Substitutions in a minibinder against bacterial hemoglobin

The target was bacterial hemoglobin from Rhodobacterales.

Target sequence: MNTDLITSSYTRVFNKRGTVSRSFYDKLFTDAPELRALFPPDMQRQRDKFDKLLMLIVAQLSKPDRMIATIEDLGRRHYHYGAQRAHIPLVGATLIAALRASVPGGLSVTEEAAWGDLYLRLADAFVVGLDAAEAEDQLAGRVTLERPF

Starting binder sequence: MSPEELFFYVFKKLLLNPDDDDDDIEIYMLEKKGKNVYFGFYFYYDNEYYVLVENSNDKDYDFLEYKTDDELSDEEVEEVIEELVQ

Structure prediction before any mutation:
């Protein structure tokens, strides 16, 4: 994973706080309008949480084990909100498109590949969390649902 | 609690409380000469304000820490971060 490409491309957009998150949710709901019902009417808090999560991921690239454990916990929590493995390819494509639209000058092919590789690693950790929560819930005989985020 | 443990406690609190209006962690990104990038984290915990920043000298090092009883402005947080990474 090329962390220098991720950090350098993200640095070009960091002073435009909210740009990536706004682009992400605008595109997500354009491409999959059925997902809008899973989110609250006022999206400002959701965009703020997205922005902070993205910054934390970029800030922790040098310590991937801690980041992986945190994303596993996030996946476990989101199982109870109704997050599904089927959402993962859409979320990844939407993230890359949002970065491409938000980063001044766009992303190079190698920058997109670096972000894609990062997303796949985070998605694997997220799925570990989803699977753990599903197994615990099936042992308890319940499924809790609602929002993916 | 070590600075690293405190950071991950606050980070998990942020992620686990999606409806919380009081978002106590602020994240700062500062550039230095030569295009190095530093991330600082400002939050309130247990009656103190904390500024944490990754130790930039070694990837194996944890956070550098500053604590105060007084709330800090954005400018003051950035000054603390710059002093910590000197």
């Amino acid at each position: 994973m090329n962390t220098d490409l991720i950090t350098s491309s993200y640095t070009r957009v960091f002073n435009k706080r909210g740009t990536v998150s706004r682009s992400f949710y605008d595109k997500l709901f354009t491409d999959a309008p059925e997902l809008r019902a899973l989110f609250p009417p006022d999206m400002q808090r959701q965009r703020d949480k997205f922005d902070k999560l993205l910054m934390l991921i970029v800030a922790q690239l040098s310590k991937p084990d801690r980041m992986i454990a945190t994303i596993e916990d996030l996946g476990r929590r989101h199982y109870h909100y109704g997050a599904q493995r089927a959402h993962i390819p859409l979320v990844g494509a939407t993230l890359i498109a949002a970065l491409r639209a938000s980063v001044p000058g766009g992303l190079s092919v190698t920058e997109e590949a670096a972000w894609g590789d990062l997303y796949l690693r985070l998605a694997d950790a997220f799925v570990v969390g989803l699977d753990a929560a599903e197994a615990e819930d099936q042992l308890a005989g319940r499924v809790t649902l609602e929002r993916p985020f | 609690m070590s600075p690293e443990e405190l950071f991950f406690y606050v980070f998990k609190k942020l992620l686990l409380n999606p409806d919380d209006d009081d978002d106590d962690i602020e994240i700062y990104m500062l550039e230095k000469k030569g295009k190095n990038v530093y991330f600082g984290f400002y939050f309130y915990y247990d009656n103190e304000y904390y500024v944490l920043v990754e130790n930039s000298n070694d990837k194996d090092y944890d956070f550098l820490e500053y604590k105060t009883d007084d709330e800090l402005s954005d400018e003051e947080v950035e000054e603390v971060i710059e002093e910590l990474v000197q």

All structures and binding outcomes here are computed predictions, not measurements.

The first variant combined M29I and F39V, which, from what the model said, likely diminished binding. In the starting design, the binder's M29 on strand 1 lay against the target's T11 and F14, while F39 on strand 2 covered the target's V58 and A59. The variant could not be placed reliably on the target. Shorter, beta-branched side chains may have failed to reach those surfaces, though either substitution could have been responsible. The starting design remained the baseline.

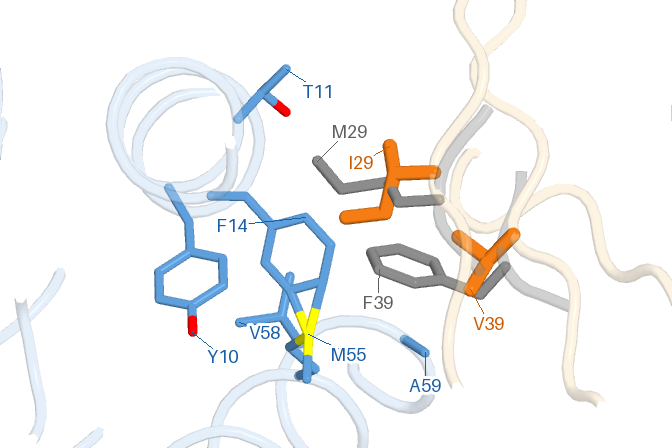
M29I and F39V near the target's T11, F14, V58 and A59, with old side chains in gray, new ones in orange and target residues in blue. Each close-up shows one of several predicted models, with close polar atoms joined by dashes; the text goes by what most predictions agree on, which may be fewer bonds.

Relative to the baseline, K12R did not appreciably alter the predicted association. Lysine and arginine at this helix 1 position both formed a salt bridge with the target's D73, so either positive side chain appeared to serve. The substitution was not kept.

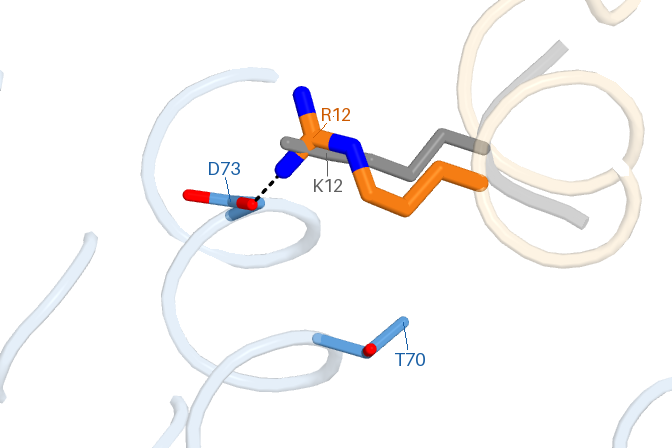
K12R beside the target's T70 and D73.

When L16Y, I27W and K59G were applied together, binding was expected to weaken. The binder's L16 had met the target's R77, I27 had rested on the target's K52, M55 and L56, and K59, in a loop, had only grazed the target's S62. No dependable arrangement emerged for the variant. Tryptophan may have been too bulky at position 27, but its effect was not isolated, and all three were dropped.

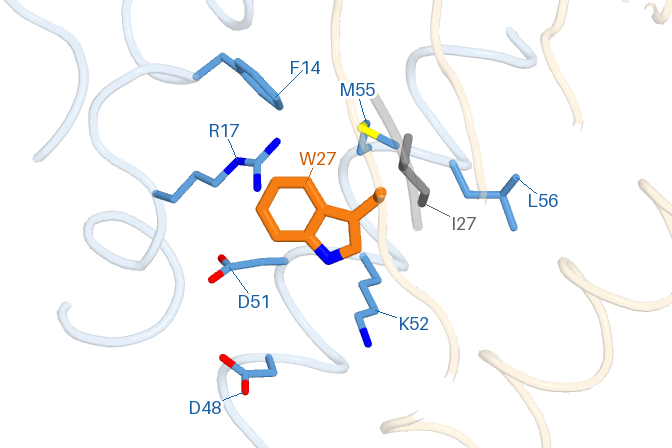
I27W among target residues including K52, M55 and L56.

The M29L variant outperformed the baseline in predicted binding. Leucine touched the target's T11 and F14, as methionine had. Elsewhere, the binder's L16 reached the target's L74, and its S56 gained a backbone hydrogen bond to the target's S62. Leucine is less flexible than methionine and branches farther from the backbone than the isoleucine tried earlier, which may have suited this patch. This variant became the baseline.

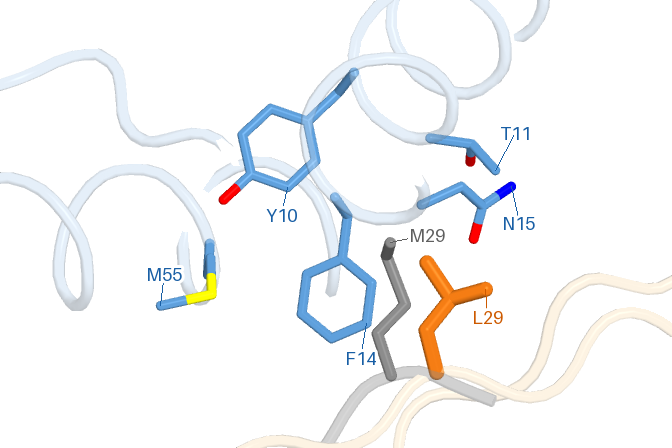
M29L next to the target's Y10, T11 and F14.

Within the binder, F39V with D62E sharply decreased the predicted affinity, leaving no trustworthy model of the complex. The binder's D62 had only brushed the target's K63 from a loop, and glutamate preserved its charge. Losing the aromatic ring at position 39 seemed the likelier cause, since both variants containing F39V had fared poorly, although neither tested it alone. The baseline stood.

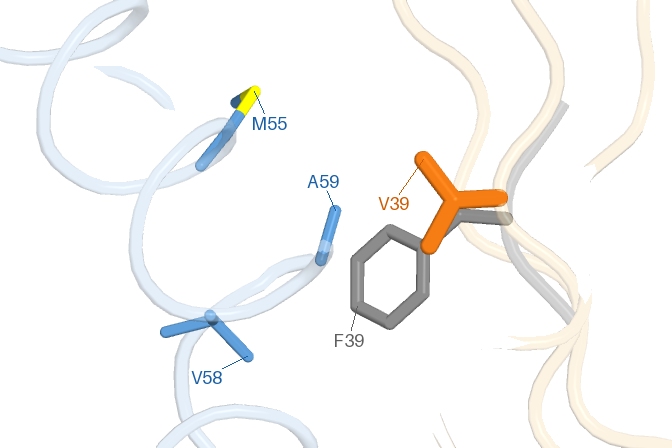
F39V facing the target's M55, V58 and A59.

According to the model, L16F with D22S likely enhanced binding. At the end of helix 1, phenylalanine met the same target residues as leucine, D73, L74 and R77, though a backbone hydrogen bond to R77 was absent from this model. The binder's loop position 22 had no consistent partner before or after, and its E54 gained a salt bridge with the target's K63. A ring could plausibly cover the target's leucine and arginine more fully, but a contribution from serine could not be excluded. Both substitutions were carried forward.

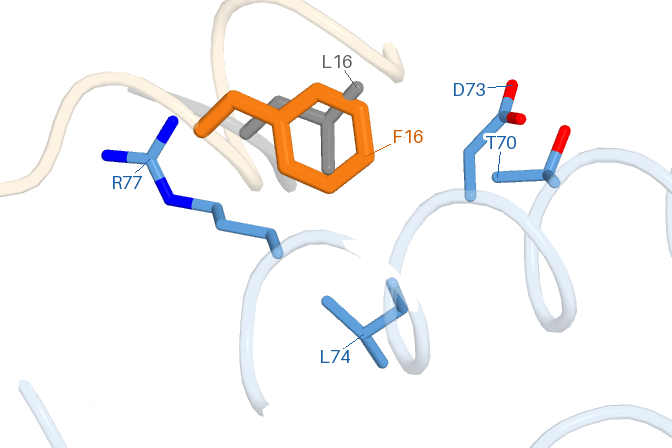
L16F beside the target's D73, L74 and R77.

Compared with that baseline, F8L, F16P and P18V together greatly weakened the modelled association. The binder's F8 had lain against the target's Q60, R66 and M67, whereas leucine made no lasting contact. Proline at 16 gave up the target's D73 and R77 and sat by L53 and L74. Valine at loop position 18 touched the target's Y81, and the backbone hydrogen bond to R45 was gone. Removing two rings while adding a helix-breaking proline probably shifted helix 1. None was kept.

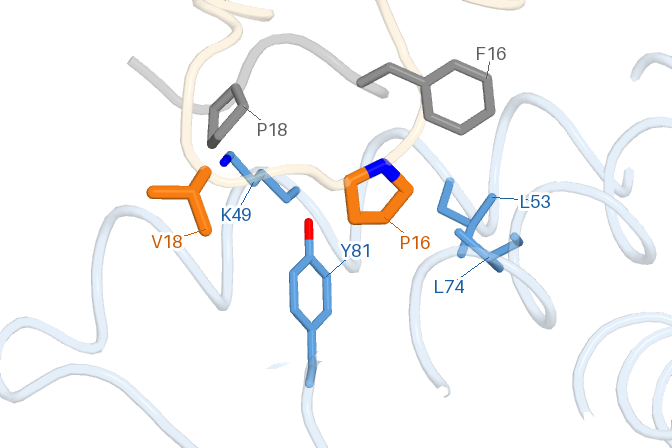
F16P and P18V near the target's K49, L53, L74 and Y81, with the old binder laid onto the new pose.

With I27T applied, binding was predicted to strengthen. Threonine on strand 1 kept isoleucine's contacts with the target's K52 and M55. The binder's L29 and F39 now reached the target's Y10, and V37 regained the target's T7, while the binder's Y28 and S56 lost contacts. A smaller residue may have let the sheet settle differently, a reading consistent with the earlier setback involving tryptophan here. I27T joined the baseline.

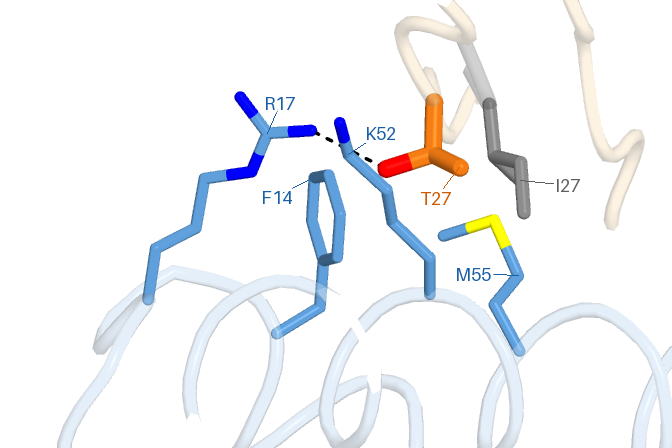
I27T near the target's F14, K52 and M55.

The variant carrying L14W, G40I and Y61G surpassed the baseline in computed binding. On helix 1, leucine had touched the target's K49, K52 and L53, and tryptophan instead spanned D48, K49 and K52. A broad indole ring can lie along the carbon chains of lysines, which may have helped. The binder's position 40 on strand 2 stayed marginal to the target's M55, and loop position 61 kept its backbone hydrogen bond to the target's K63. Credit could not be divided, and all three were retained.

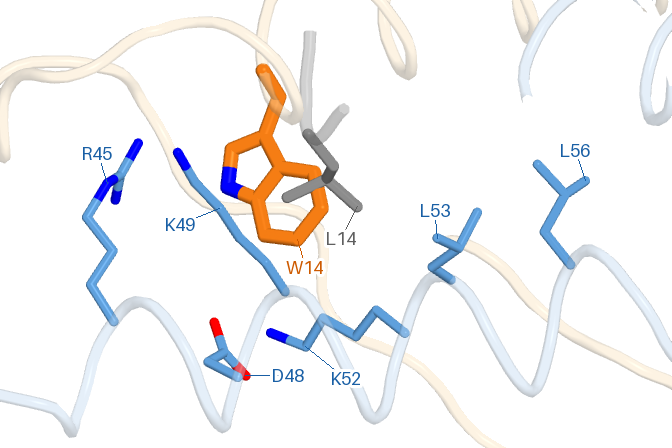
L14W among the target's D48, K49, K52 and L53.

In the binder's first helix, F8E decreased the predicted affinity. Phenylalanine had nestled among the target's L56, Q60, R66 and M67, but glutamate held on to none of them, not even the oppositely charged R66. The binder's E5 also lost its salt bridge to that arginine, although E54 gained one. The site appeared to need a large nonpolar surface more than a complementary charge, so F8 stayed.

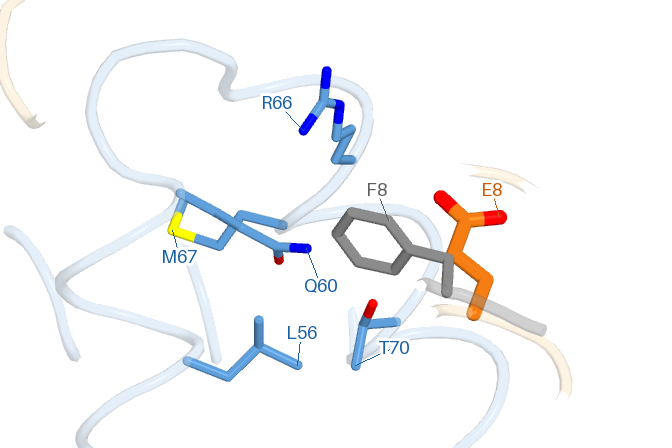
F8E with the target's L56, Q60, R66 and M67.

By the model's account, E54A likely had no real effect on binding. From strand 3, glutamate had touched the target's A59, hydrogen bonded to Q60 and paired with K63, while alanine scarcely reached Q60. New salt bridges from the binder's E4 to the target's K63, and from its D74 to the target's K16, may have compensated. The baseline was unchanged.

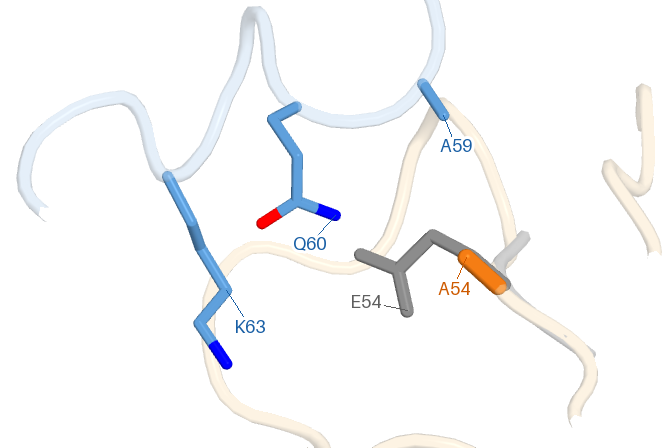
E54A near the target's A59, Q60 and K63.

Against the baseline, N17G left the predicted association about the same. This loop position lost its backbone hydrogen bond to the target's K49. Around the target's R45, the binder's W14 gained contacts as D19 and D20 lost polar ones, suggesting a roughly even trade. N17G was not adopted.

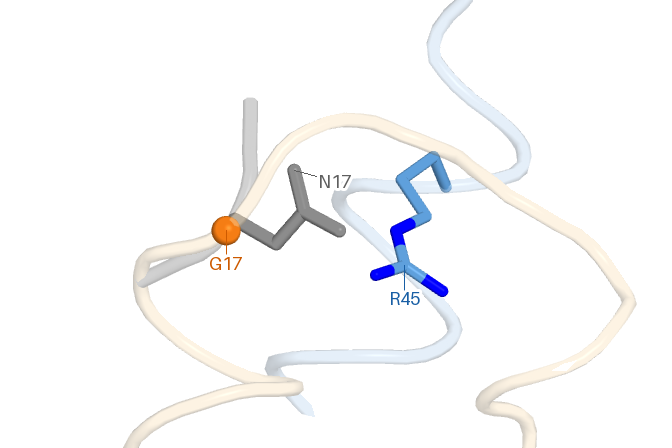
N17G beside the target's R45.

When W14Y, D24E and F39N were introduced, binding was expected to weaken severely. Tyrosine still lay along the target's K49 and K52 and hydrogen bonded to D48. Glutamate at loop position 24 avoided the like charge of the target's D48 but lost the salt bridge to K52. Asparagine at 39 kept the target's M55 and A59 while losing Y10 and V58. That fitted a need for a large hydrophobic residue at 39, without isolating it. The variant was discarded.

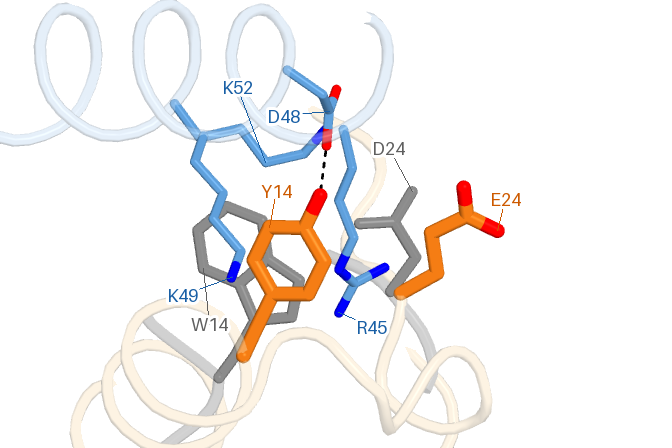
W14Y and D24E near the target's R45, D48, K49 and K52.

The variant with F7W and N17E fell far short of the baseline in predicted binding. On helix 1, phenylalanine had touched the target's L56, and tryptophan added Q60, R66 and T70, with a hydrogen bond to T70. However, the binder's E4 and E5 lost their salt bridges to the target's R66, and position 17 let go of the target's K49. The larger ring may have displaced its neighbors, or extra charge may have disturbed an already acidic loop. Neither substitution was kept.

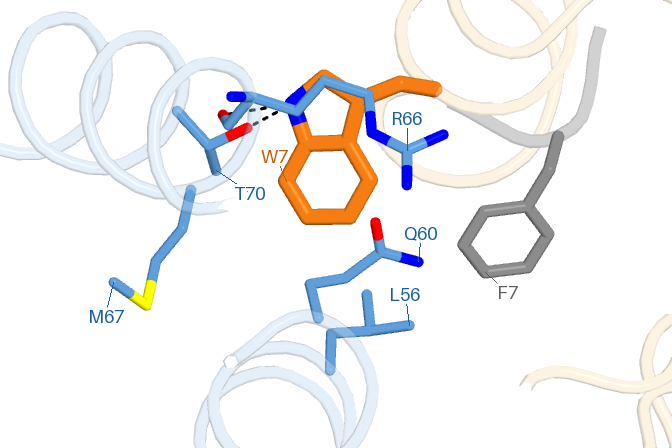
F7W near the target's L56, Q60, R66 and T70, with the old binder superimposed on the new pose.

Within the binder, G61A did not noticeably change the computed affinity. The hydrogen bond to the target's K63 used the backbone and had persisted with tyrosine, glycine and now alanine, so the side chain probably mattered little to it. Glycine was retained.

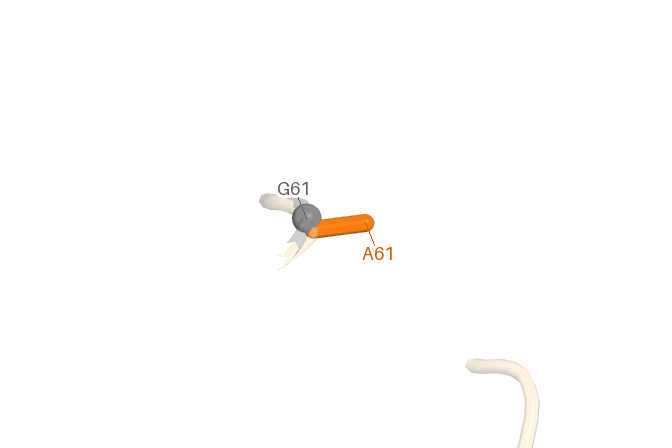
G61A, with no target residue close enough to be drawn.

The model suggested that D20H likely made little difference to binding. Histidine in this loop still leaned against the target's R45 but lacked aspartate's salt bridge. That pairing may have been worth little, as is common where water competes for the charges. The baseline kept D20.

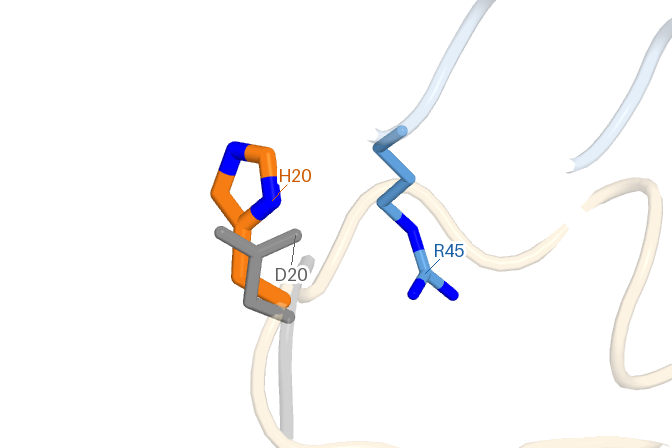
D20H next to the target's R45.

Relative to the baseline, F16L, I25K and V37G greatly weakened the predicted association. Leucine at 16 preserved the contacts with the target's D73, L74 and R77. Lysine at loop position 25 lost the backbone hydrogen bond to the target's K52, which also parted from the binder's D24 and T27. Glycine at 37 no longer reached the target's T7 and T11. Repulsion between lysines and a loosened strand 2 were both plausible causes, and the set was rejected.

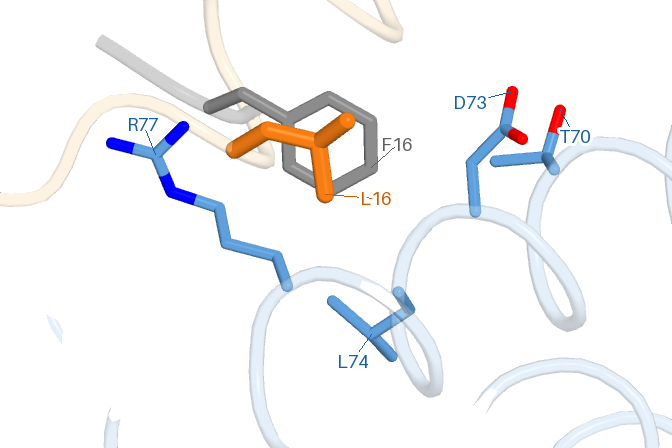
F16L beside the target's D73, L74 and R77.

With F11W, I25E and I40R applied, binding was predicted to become far weaker. The binder's F11 on helix 1 had sat against the target's K52, L53 and L56, I25 had made a backbone hydrogen bond to that K52, and I40 had just skirted the target's M55. The model found no convincing placement, so new contacts could not explain the result. Crowding at 11 or a disruptive charge at 25 or 40 remained possibilities. None was carried forward.

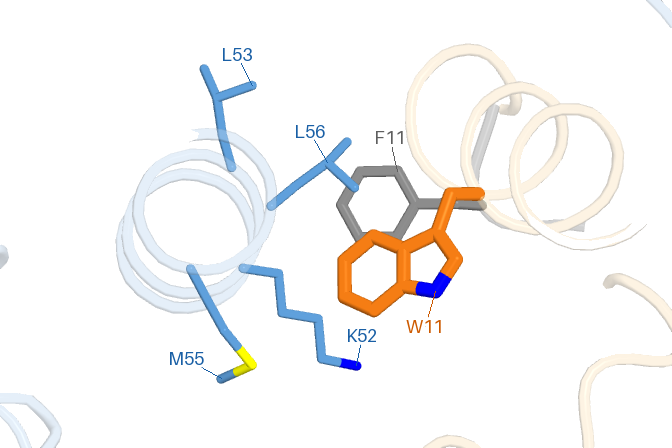
F11W among the target's K52, L53, M55 and L56.

The best design overall carried L14W, L16F, D22S, I27T, M29L, G40I and Y61G. It was predicted to bind far better than the start, with a confidently modelled interface.

Final sequence: MSPEELFFYVFKKWLFNPDDDSDDIETYLLEKKGKNVYFIFYFYYDNEYYVLVENSNDKDGDFLEYKTDDELSDEEVEEVIEELVQ

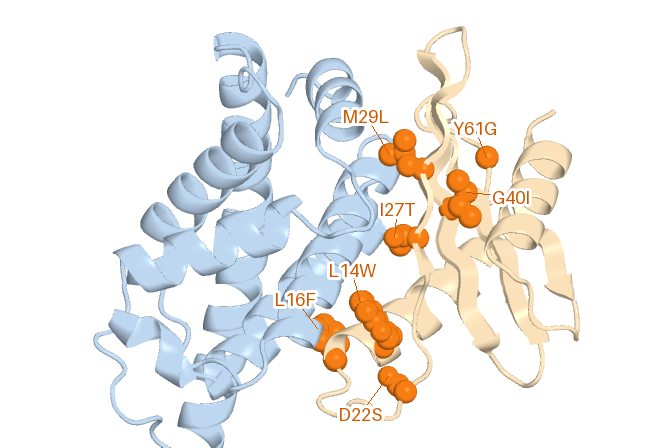
The whole final complex, with the target in pale blue, the binder in pale orange and side chains that differ from the start as orange spheres.

For this target, the predictions favored an aromatic face on the binder's first helix: F7, F8 and F11 around the target's L56, W14 along the target's K49 and K52, and F16 against the target's L74 and R77. Of these, only F8 was tested alone. On the binder's sheet, they favored leucine at 29 against the target's Y10, T11 and F14, and a small threonine at 27 by the target's K52 and M55, each supported by a single substitution. Combined variants also argued for keeping the binder's V37 by the target's T7 and T11, and its F39 over the target's Y10, M55, V58 and A59.

Around that core, the favored design set acidic residues near the target's R66 and K52 and a positive one near its D73, while binder positions 17, 20, 54 and 61 each tolerated a substitution. The predictions disfavored glutamate at binder position 8. With the caution due to changes made in groups, they also disfavored smaller side chains at 8, 37 and 39, tryptophan at 7, 11 or 27, proline at 16, and a charge of either sign at 25.